User: How does an antibody grip a protein face where exposed aromatic rings lie between loops carrying charged side chains and open backbone groups? That is the problem posed by this cold-shock protein from Pseudomonadota.

The target sequence is: MHTRVCVARGSRGRTHRIQHEVIKDMQYGTVKWFNDAKGFGFISPEDGSADVFVHFSAINAKGFRSLQEGQRVSYQLTQGPKGAQASEVTIAAEA

The starting antibody Fv is: VH: QVQLVQSGAEVKKPGASVKVSCKASGYTFTSYVISWVRQAPGQGLEWMGVIYPGGDKDYAQKLQGRVTMTTDTSTSTAYMELRSLRSDDTAVYYCARYDLSRTDVWGQGTTVTVSS VL: DIQMTQSPSSLSASVGDRVTITCRASEDIYILLSWYQQKPGKAPKLLIYAASSLQTGVPSRFSGSGSGTDFTLTISSLQPEDFATYYCQQLWDSFTFGQGTKLEIK

Backbone model:
């Protein structure tokens, strides 16, 4: 599913364009906790902002969709009625 | 293949206790949560509580103090005991497997009748 | 405990109709909302989990939407086998059910 769809990265002021490609900024964070039985948990963003809800269905992984406390992840923010939720959650490699 | 089979119907007097069993098969019992739900005649579903792997429990506030949920991992069986029975505890009692924010497999139900 | 309020309590509809049932939570439950179908004398059957995810084996005419406190179950074209009672359940904390919606044939 494509995340809808923000501003395209394109020329500014060169040509007149009406379309925008939606590009969601990738965020990075560390899994604060994730309960395998319940299928959800929270991510602590690297930028220090408020914890972000993550549901197992938002995890980009084959097979069992789970996270472990302390894993570094990349994700996109999706605004819900009461706050941000993670989507497209992927385990990120450590440097 | 995944199956939850419950114990048979019970008739109890007020003040007694009832213990319903729920035997699991077709999956790794110790990896999943068991939820208990009841339904009084003609009424809606009422969540009673859950028991997690490892034995942690979470009970509905209304039933706190009267309910105990346990498991026996050697027989892959969950139990729900309700004490100090009243006539309004008359219901069909279900066990269900809780997994990943959903309750996907249900037992057949156990009718408990509380009457004088 | 989180209270779940379903609307309507009962509904009459004809085969082929589009049916919408709503569920409101007393506090934010994110997407942790399931929908069930129950026929008389039978255990409930899971239809939708995580607000909008269709359970395996459930016909695609069933769909769910919502997040936070307001949720909707839609049946796009009602079939004779869809006459039943429908329940929502929140799975954030204390896993409470809505009071149910009885769907009857008109």

Model: It has to cover the rings while giving the polar groups partners. In the starting model, the light chain lies over the target's strand residues Phe40, Phe42, Phe53 and His55, and the heavy chain meets the loop at Ala37 and Lys38. Numbering runs sequentially along each chain, not by an antibody scheme. All structures and outcomes here are computed predictions, with nothing measured in a lab.

User: What does heavy-chain L100Y, in CDR-H3, do?

Model: It ranks worse than the starting design. Leu100 rests against the target's Phe56 and makes a backbone hydrogen bond with Ala37. With tyrosine there is no reliable pose, so a poor fit for the rigid ring is only a guess. The change is dropped.

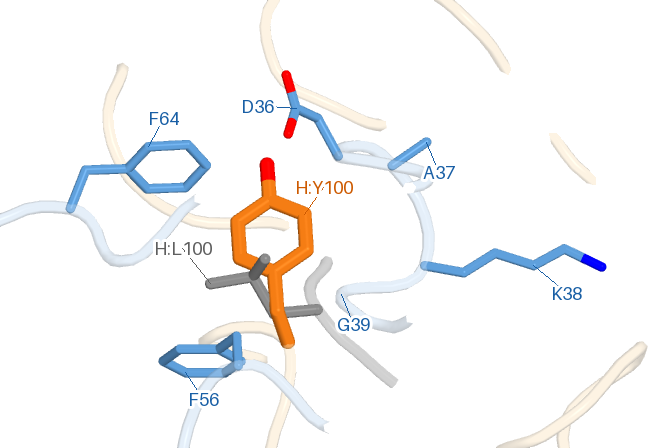
Heavy-chain L100Y near the target's Ala37 and Phe56, with the old side chain gray, the new one orange and target residues blue. Throughout, dashed lines are the polar contacts of just the one model drawn; the text counts only contacts that most of the models share.

User: And light-chain L32Y, in CDR-L1?

Model: Predicted affinity decreases sharply, so leucine stays. Leu32 nestles against the target's Phe40 and Phe53. The variant cannot be placed with confidence, but a larger ring with a polar hydroxyl may be hard to accommodate between them.

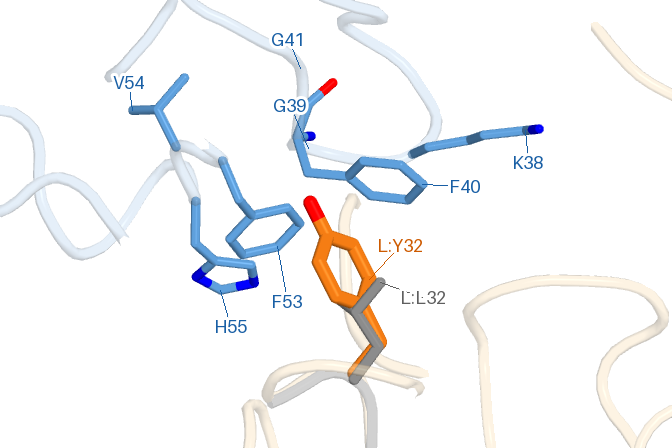
Light-chain L32Y laid onto the earlier pose, with the target's Phe40, Phe53 and His55.

User: In the same loop, how does light-chain Y30V fare?

Model: The calculation disfavors it. Tyr30 lies against the target's Phe42 and Phe53, and valine probably lacks the reach and flat surface to cover both. That is an inference, since the variant's pose is uncertain. Tyrosine is retained.

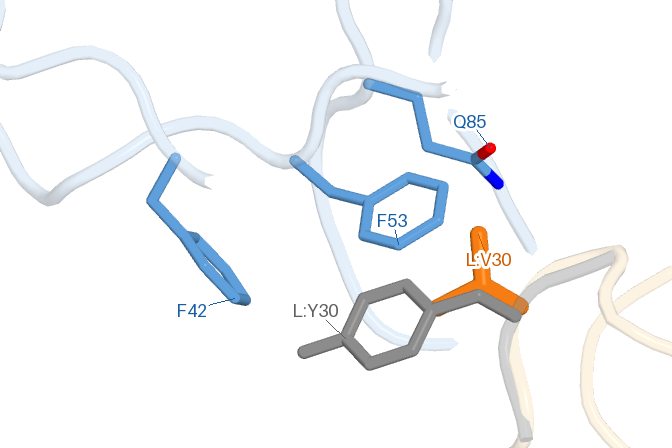
Light-chain Y30V laid onto the earlier pose, with the target's Phe42, Phe53 and Gln85.

User: What about light-chain L32M?

Model: This ranks worse and is set aside. Methionine is hydrophobic like leucine, but longer and unbranched, and it yields no dependable pose. The spot beside the target's Phe40 and Phe53 may require leucine's shape as well as its greasiness.

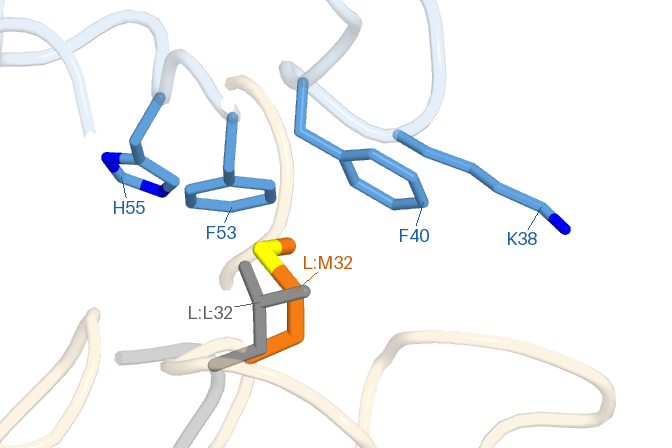
Light-chain L32M with the target's Phe40, Phe53 and His55.

User: What happens with light-chain Y30R?

Model: Predicted affinity decreases, leaving the starting design as the best design so far. Arginine can stack on aromatic rings, but here no trustworthy pose emerges. A flexible, charged side chain is presumably a poor substitute for tyrosine's ring against the target's Phe42 and Phe53.

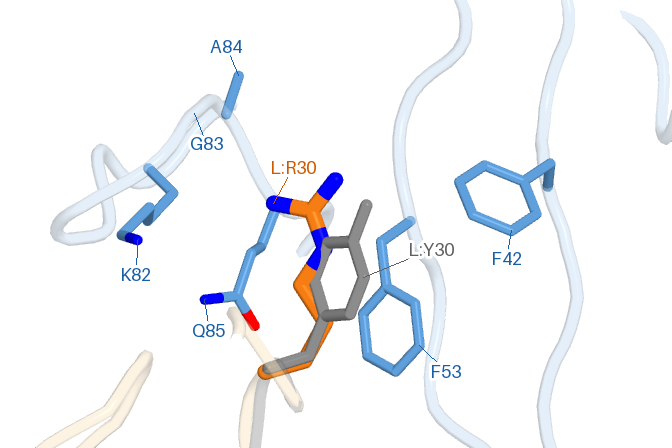
Light-chain Y30R laid onto the earlier pose, with the target's Phe42, Phe53 and Lys82.

User: What comes of the heavy-chain pair D58E/L100R?

Model: The calculation strongly favors it, and it becomes the best design so far. In CDR-H2, Asp58 has no stable contact, whereas the longer Glu58 reaches the target's Lys38 to form a salt bridge. Arg100 keeps leucine's contacts with Ala37 and Phe56, extends along Gly39 and Phe64, and hydrogen bonds to the backbone of Asp36 and Arg65. Arginine seems suited to this spot, with a nonpolar stem for the rings and a tip that donates to backbone carbonyls.

Elsewhere, heavy-chain Tyr52 gains contact with the target's Ala37, while light-chain Asp28 and Ser67 let go of Lys82 and Pro81, respectively. Because the changes arrive together, neither can take the credit alone.

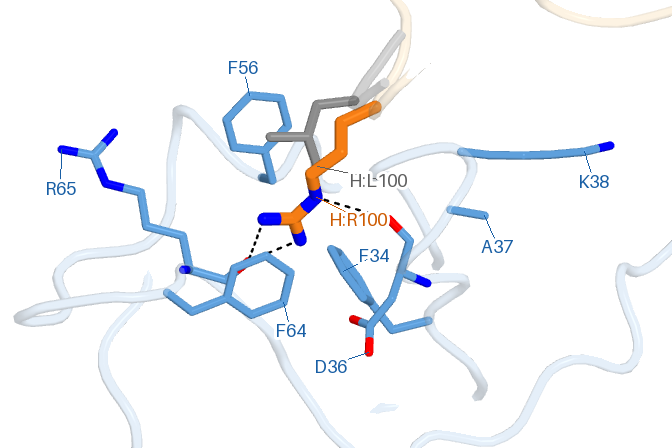
Heavy-chain L100R, with the old binder laid onto the new pose, among the target's Asp36, Phe56, Phe64 and Arg65.

User: Building on that, what does heavy-chain S101T do?

Model: It ranks far worse, so serine remains. Ser101, in CDR-H3, hydrogen bonds to the target's Lys38 backbone through both its own backbone and its hydroxyl, and also bonds to His55. Threonine presses against His55 and keeps that bond, but loses the side-chain bond to Lys38. The neighboring heavy-chain Arg100 also loses its backbone bond with Ala37. The added methyl appears to crowd a close fit between the loops.

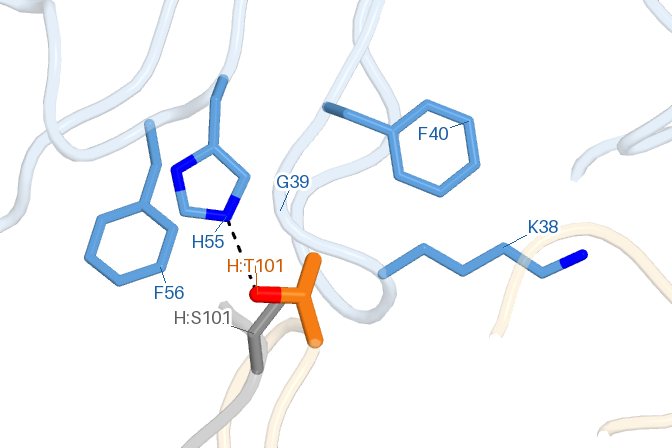
Heavy-chain S101T with the target's Lys38, Phe40 and His55.

User: How about heavy-chain R100K with light-chain L91I?

Model: The pair is disfavored by the calculation and is not kept. Lys100 preserves most of arginine's contacts but loses the hydrogen bond to the target's Arg65 backbone, perhaps because its small tip cannot span Asp36 and Arg65. Light-chain residue 91, in CDR-L3, only grazes Phe40 as either leucine or isoleucine. That makes lysine the likelier cause, though the trial does not separate them.

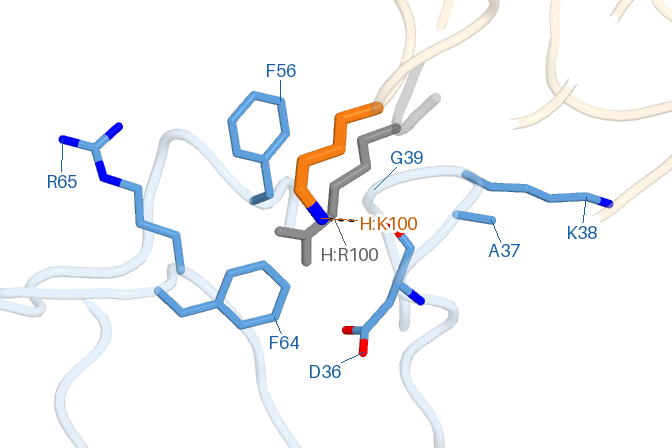
Heavy-chain R100K with the target's Asp36, Phe56, Phe64 and Arg65.

User: What is the effect of heavy-chain Y52W, in CDR-H2?

Model: Predicted affinity increases, making this the best design so far. Like tyrosine, Trp52 lies against the target's Ala37 and Lys38, and heavy-chain Pro53 now meets Ala37 too. The broader ring plausibly covers more of the alanine and of lysine's hydrocarbon stem. Heavy-chain Glu58 loses its salt bridge with Lys38, so that bridge seems dispensable here.

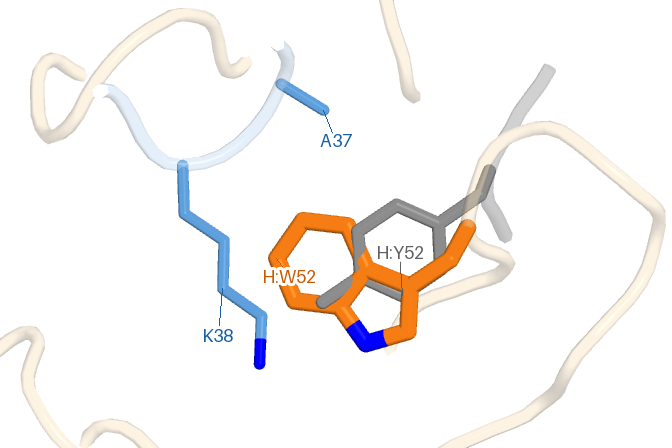
Heavy-chain Y52W with the target's Ala37 and Lys38.

User: And light-chain Y30I/L32F?

Model: Together they rank far worse, and both are discarded. In the best design so far, Tyr30 touches the target's Phe42, Phe53 and Gln85, while Leu32 touches Phe40 and Phe53. The variant has no convincing pose, and the blame cannot be divided. The result does fit the earlier losses from replacing either residue.

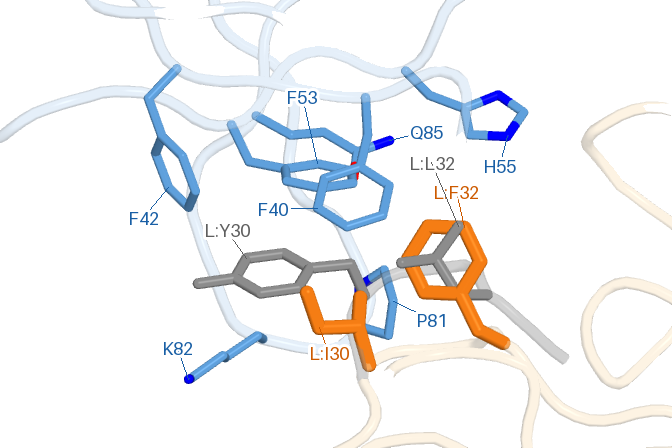
Light-chain Y30I/L32F with the target's Phe40, Phe42 and Phe53.

User: What does light-chain S53L, in CDR-L2, do?

Model: It is favored by the calculation and joins the best design so far. Ser53 has no consistent contact with the target, and Leu53 just brushes Ser57. A little extra nonpolar surface at the rim may help, but so faint a contact does not really explain the gain.

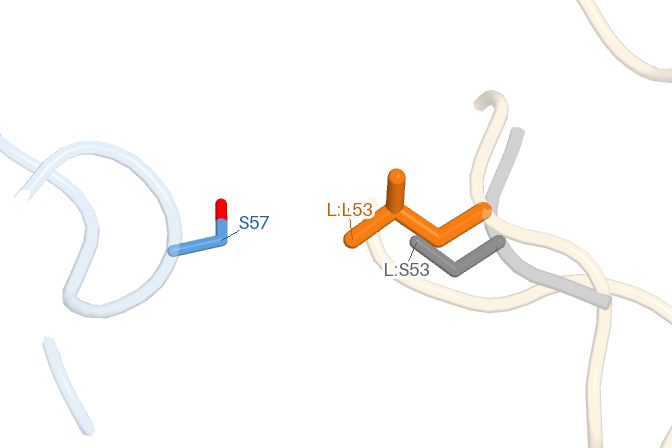
Light-chain S53L with the target's Ser57.

User: How does heavy-chain S101E turn out?

Model: There is a large decrease in predicted affinity, so Ser101 stays. Its hydrogen bonds to the target's Lys38 backbone disappear, and glutamate only skims Lys38, Phe40 and His55. The pose shifts, and a new salt bridge from heavy-chain Arg100 to Asp36 fails to compensate. As with threonine, the likely trouble is too little room for anything larger than serine.

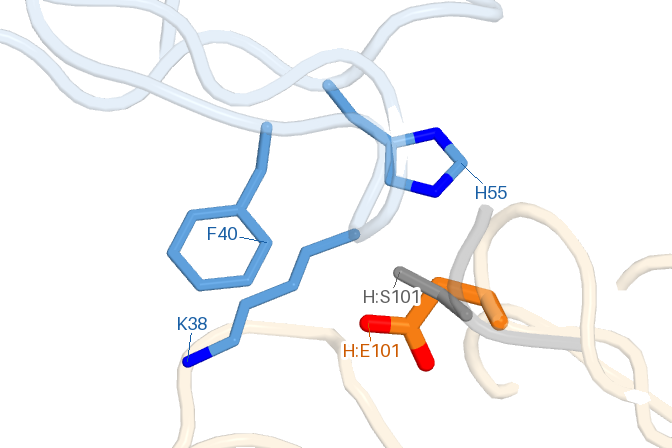
Heavy-chain S101E with the target's Lys38, Phe40 and His55.

User: What about light-chain Y30L?

Model: The design ranks worse, and tyrosine is kept. Leu30 holds on to the target's Phe53 but loses Phe42, which supports the idea that it takes an aromatic ring to cover both. Heavy-chain Arg100 also loses its bond to the Arg65 backbone, so the effect may spread across the interface.

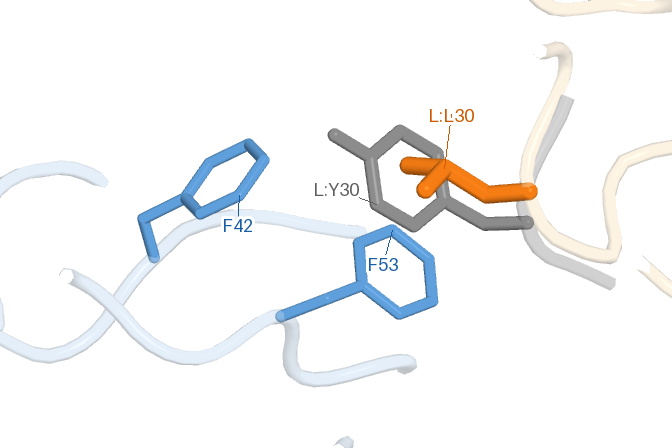
Light-chain Y30L with the target's Phe42 and Phe53.

User: What happens when heavy-chain Y98F accompanies light-chain Y30N?

Model: The calculation strongly disfavors the combination, and neither change is carried forward. In CDR-H3, Tyr98 leans on the target's Lys38, whereas Phe98, lacking the hydroxyl, makes only glancing contact with Ala37 and Lys38. Asn30 keeps Phe53 but gives up Phe42. Heavy-chain Ser101 gains contact and a hydrogen bond with His55, while Arg100 loses its bond to Arg65. Either change could contribute to the decline.

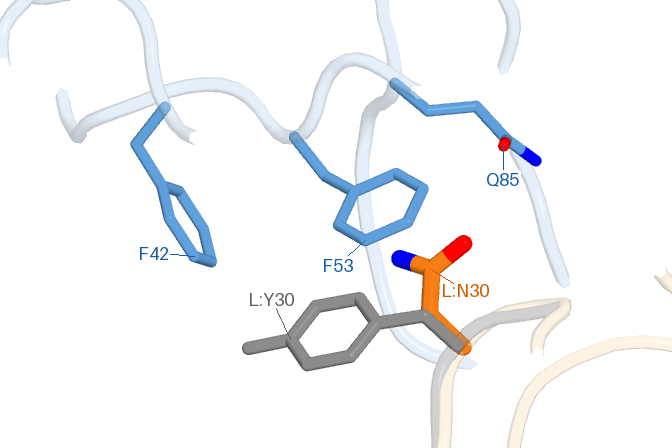
Light-chain Y30N with the target's Phe42, Phe53 and Gln85.

User: And heavy-chain P53V/R100A?

Model: Predicted affinity decreases, so this pair is left out. In CDR-H2, Val53 touches the target's Met1 in place of proline's contact with Ala37. Ala100 retains the backbone bond with Ala37 and the contact with Phe56, but loses Gly39, Phe64 and the bonds to Asp36 and Arg65. Losing arginine's reach is a plausible cause, although valine's share is unknown.

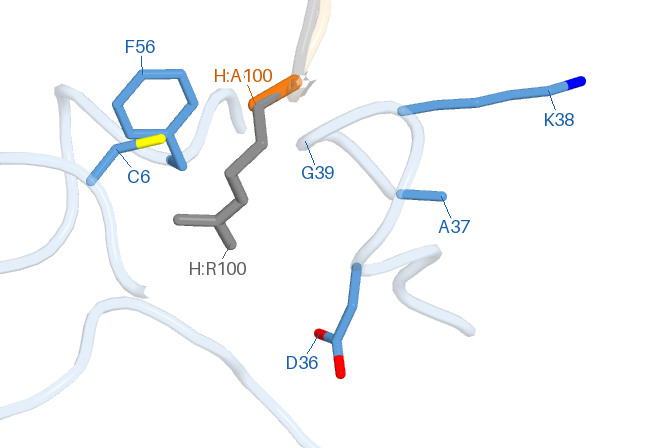
Heavy-chain R100A, with the old binder laid onto the new pose, near the target's Asp36, Ala37 and Phe56.

User: Which design comes out best overall, and what does this target want?

Model: The best carries heavy-chain Y52W/D58E/L100R and light-chain S53L. It ranks far better than the start and has a confidently predicted interface.

Its sequence is: VH: QVQLVQSGAEVKKPGASVKVSCKASGYTFTSYVISWVRQAPGQGLEWMGVIWPGGDKEYAQKLQGRVTMTTDTSTSTAYMELRSLRSDDTAVYYCARYDRSRTDVWGQGTTVTVSS VL: DIQMTQSPSSLSASVGDRVTITCRASEDIYILLSWYQQKPGKAPKLLIYAASLLQTGVPSRFSGSGSGTDFTLTISSLQPEDFATYYCQQLWDSFTFGQGTKLEIK

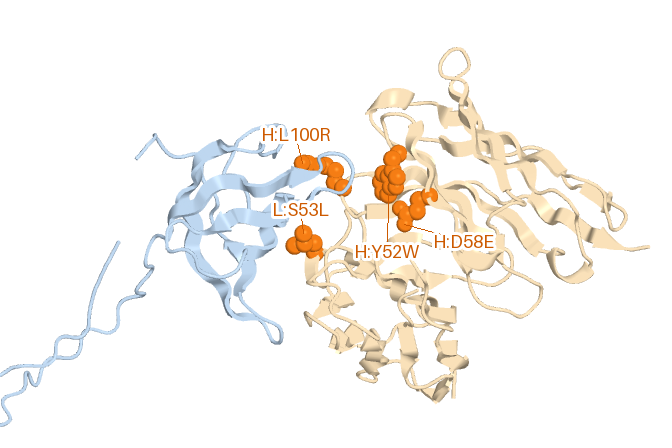
The whole final complex, with the target pale blue, the binder pale orange and side chains that differ from the start as orange spheres.

On the target's aromatic strands, the predictions favor light-chain Tyr30 spanning Phe42 and Phe53, and the compact, branched Leu32 against Phe40 and Phe53. Light-chain Ile31 and Trp92 complete that cover, though no trial varies them. At the rim, light-chain position 53 prefers leucine to serine for unclear reasons.

At the target's loops, the predictions favor a broad ring at heavy-chain position 52, alongside Pro53 and Tyr98, around Ala37 and Lys38. Heavy-chain position 101 needs serine's small hydroxyl side chain to bond with the Lys38 backbone. The favored designs also have heavy-chain Arg100 lying along Phe56 and Phe64 and bonding to the Asp36 and Arg65 backbone, though its benefit is never isolated from that of Glu58.

The calculation argues against aliphatic or charged replacements for light-chain Tyr30, longer or aromatic ones for light-chain Leu32, tyrosine at heavy-chain position 100, and added bulk at heavy-chain position 101. Close shape matching and hydrogen bonds to the target's backbone appear to matter more here than salt bridges.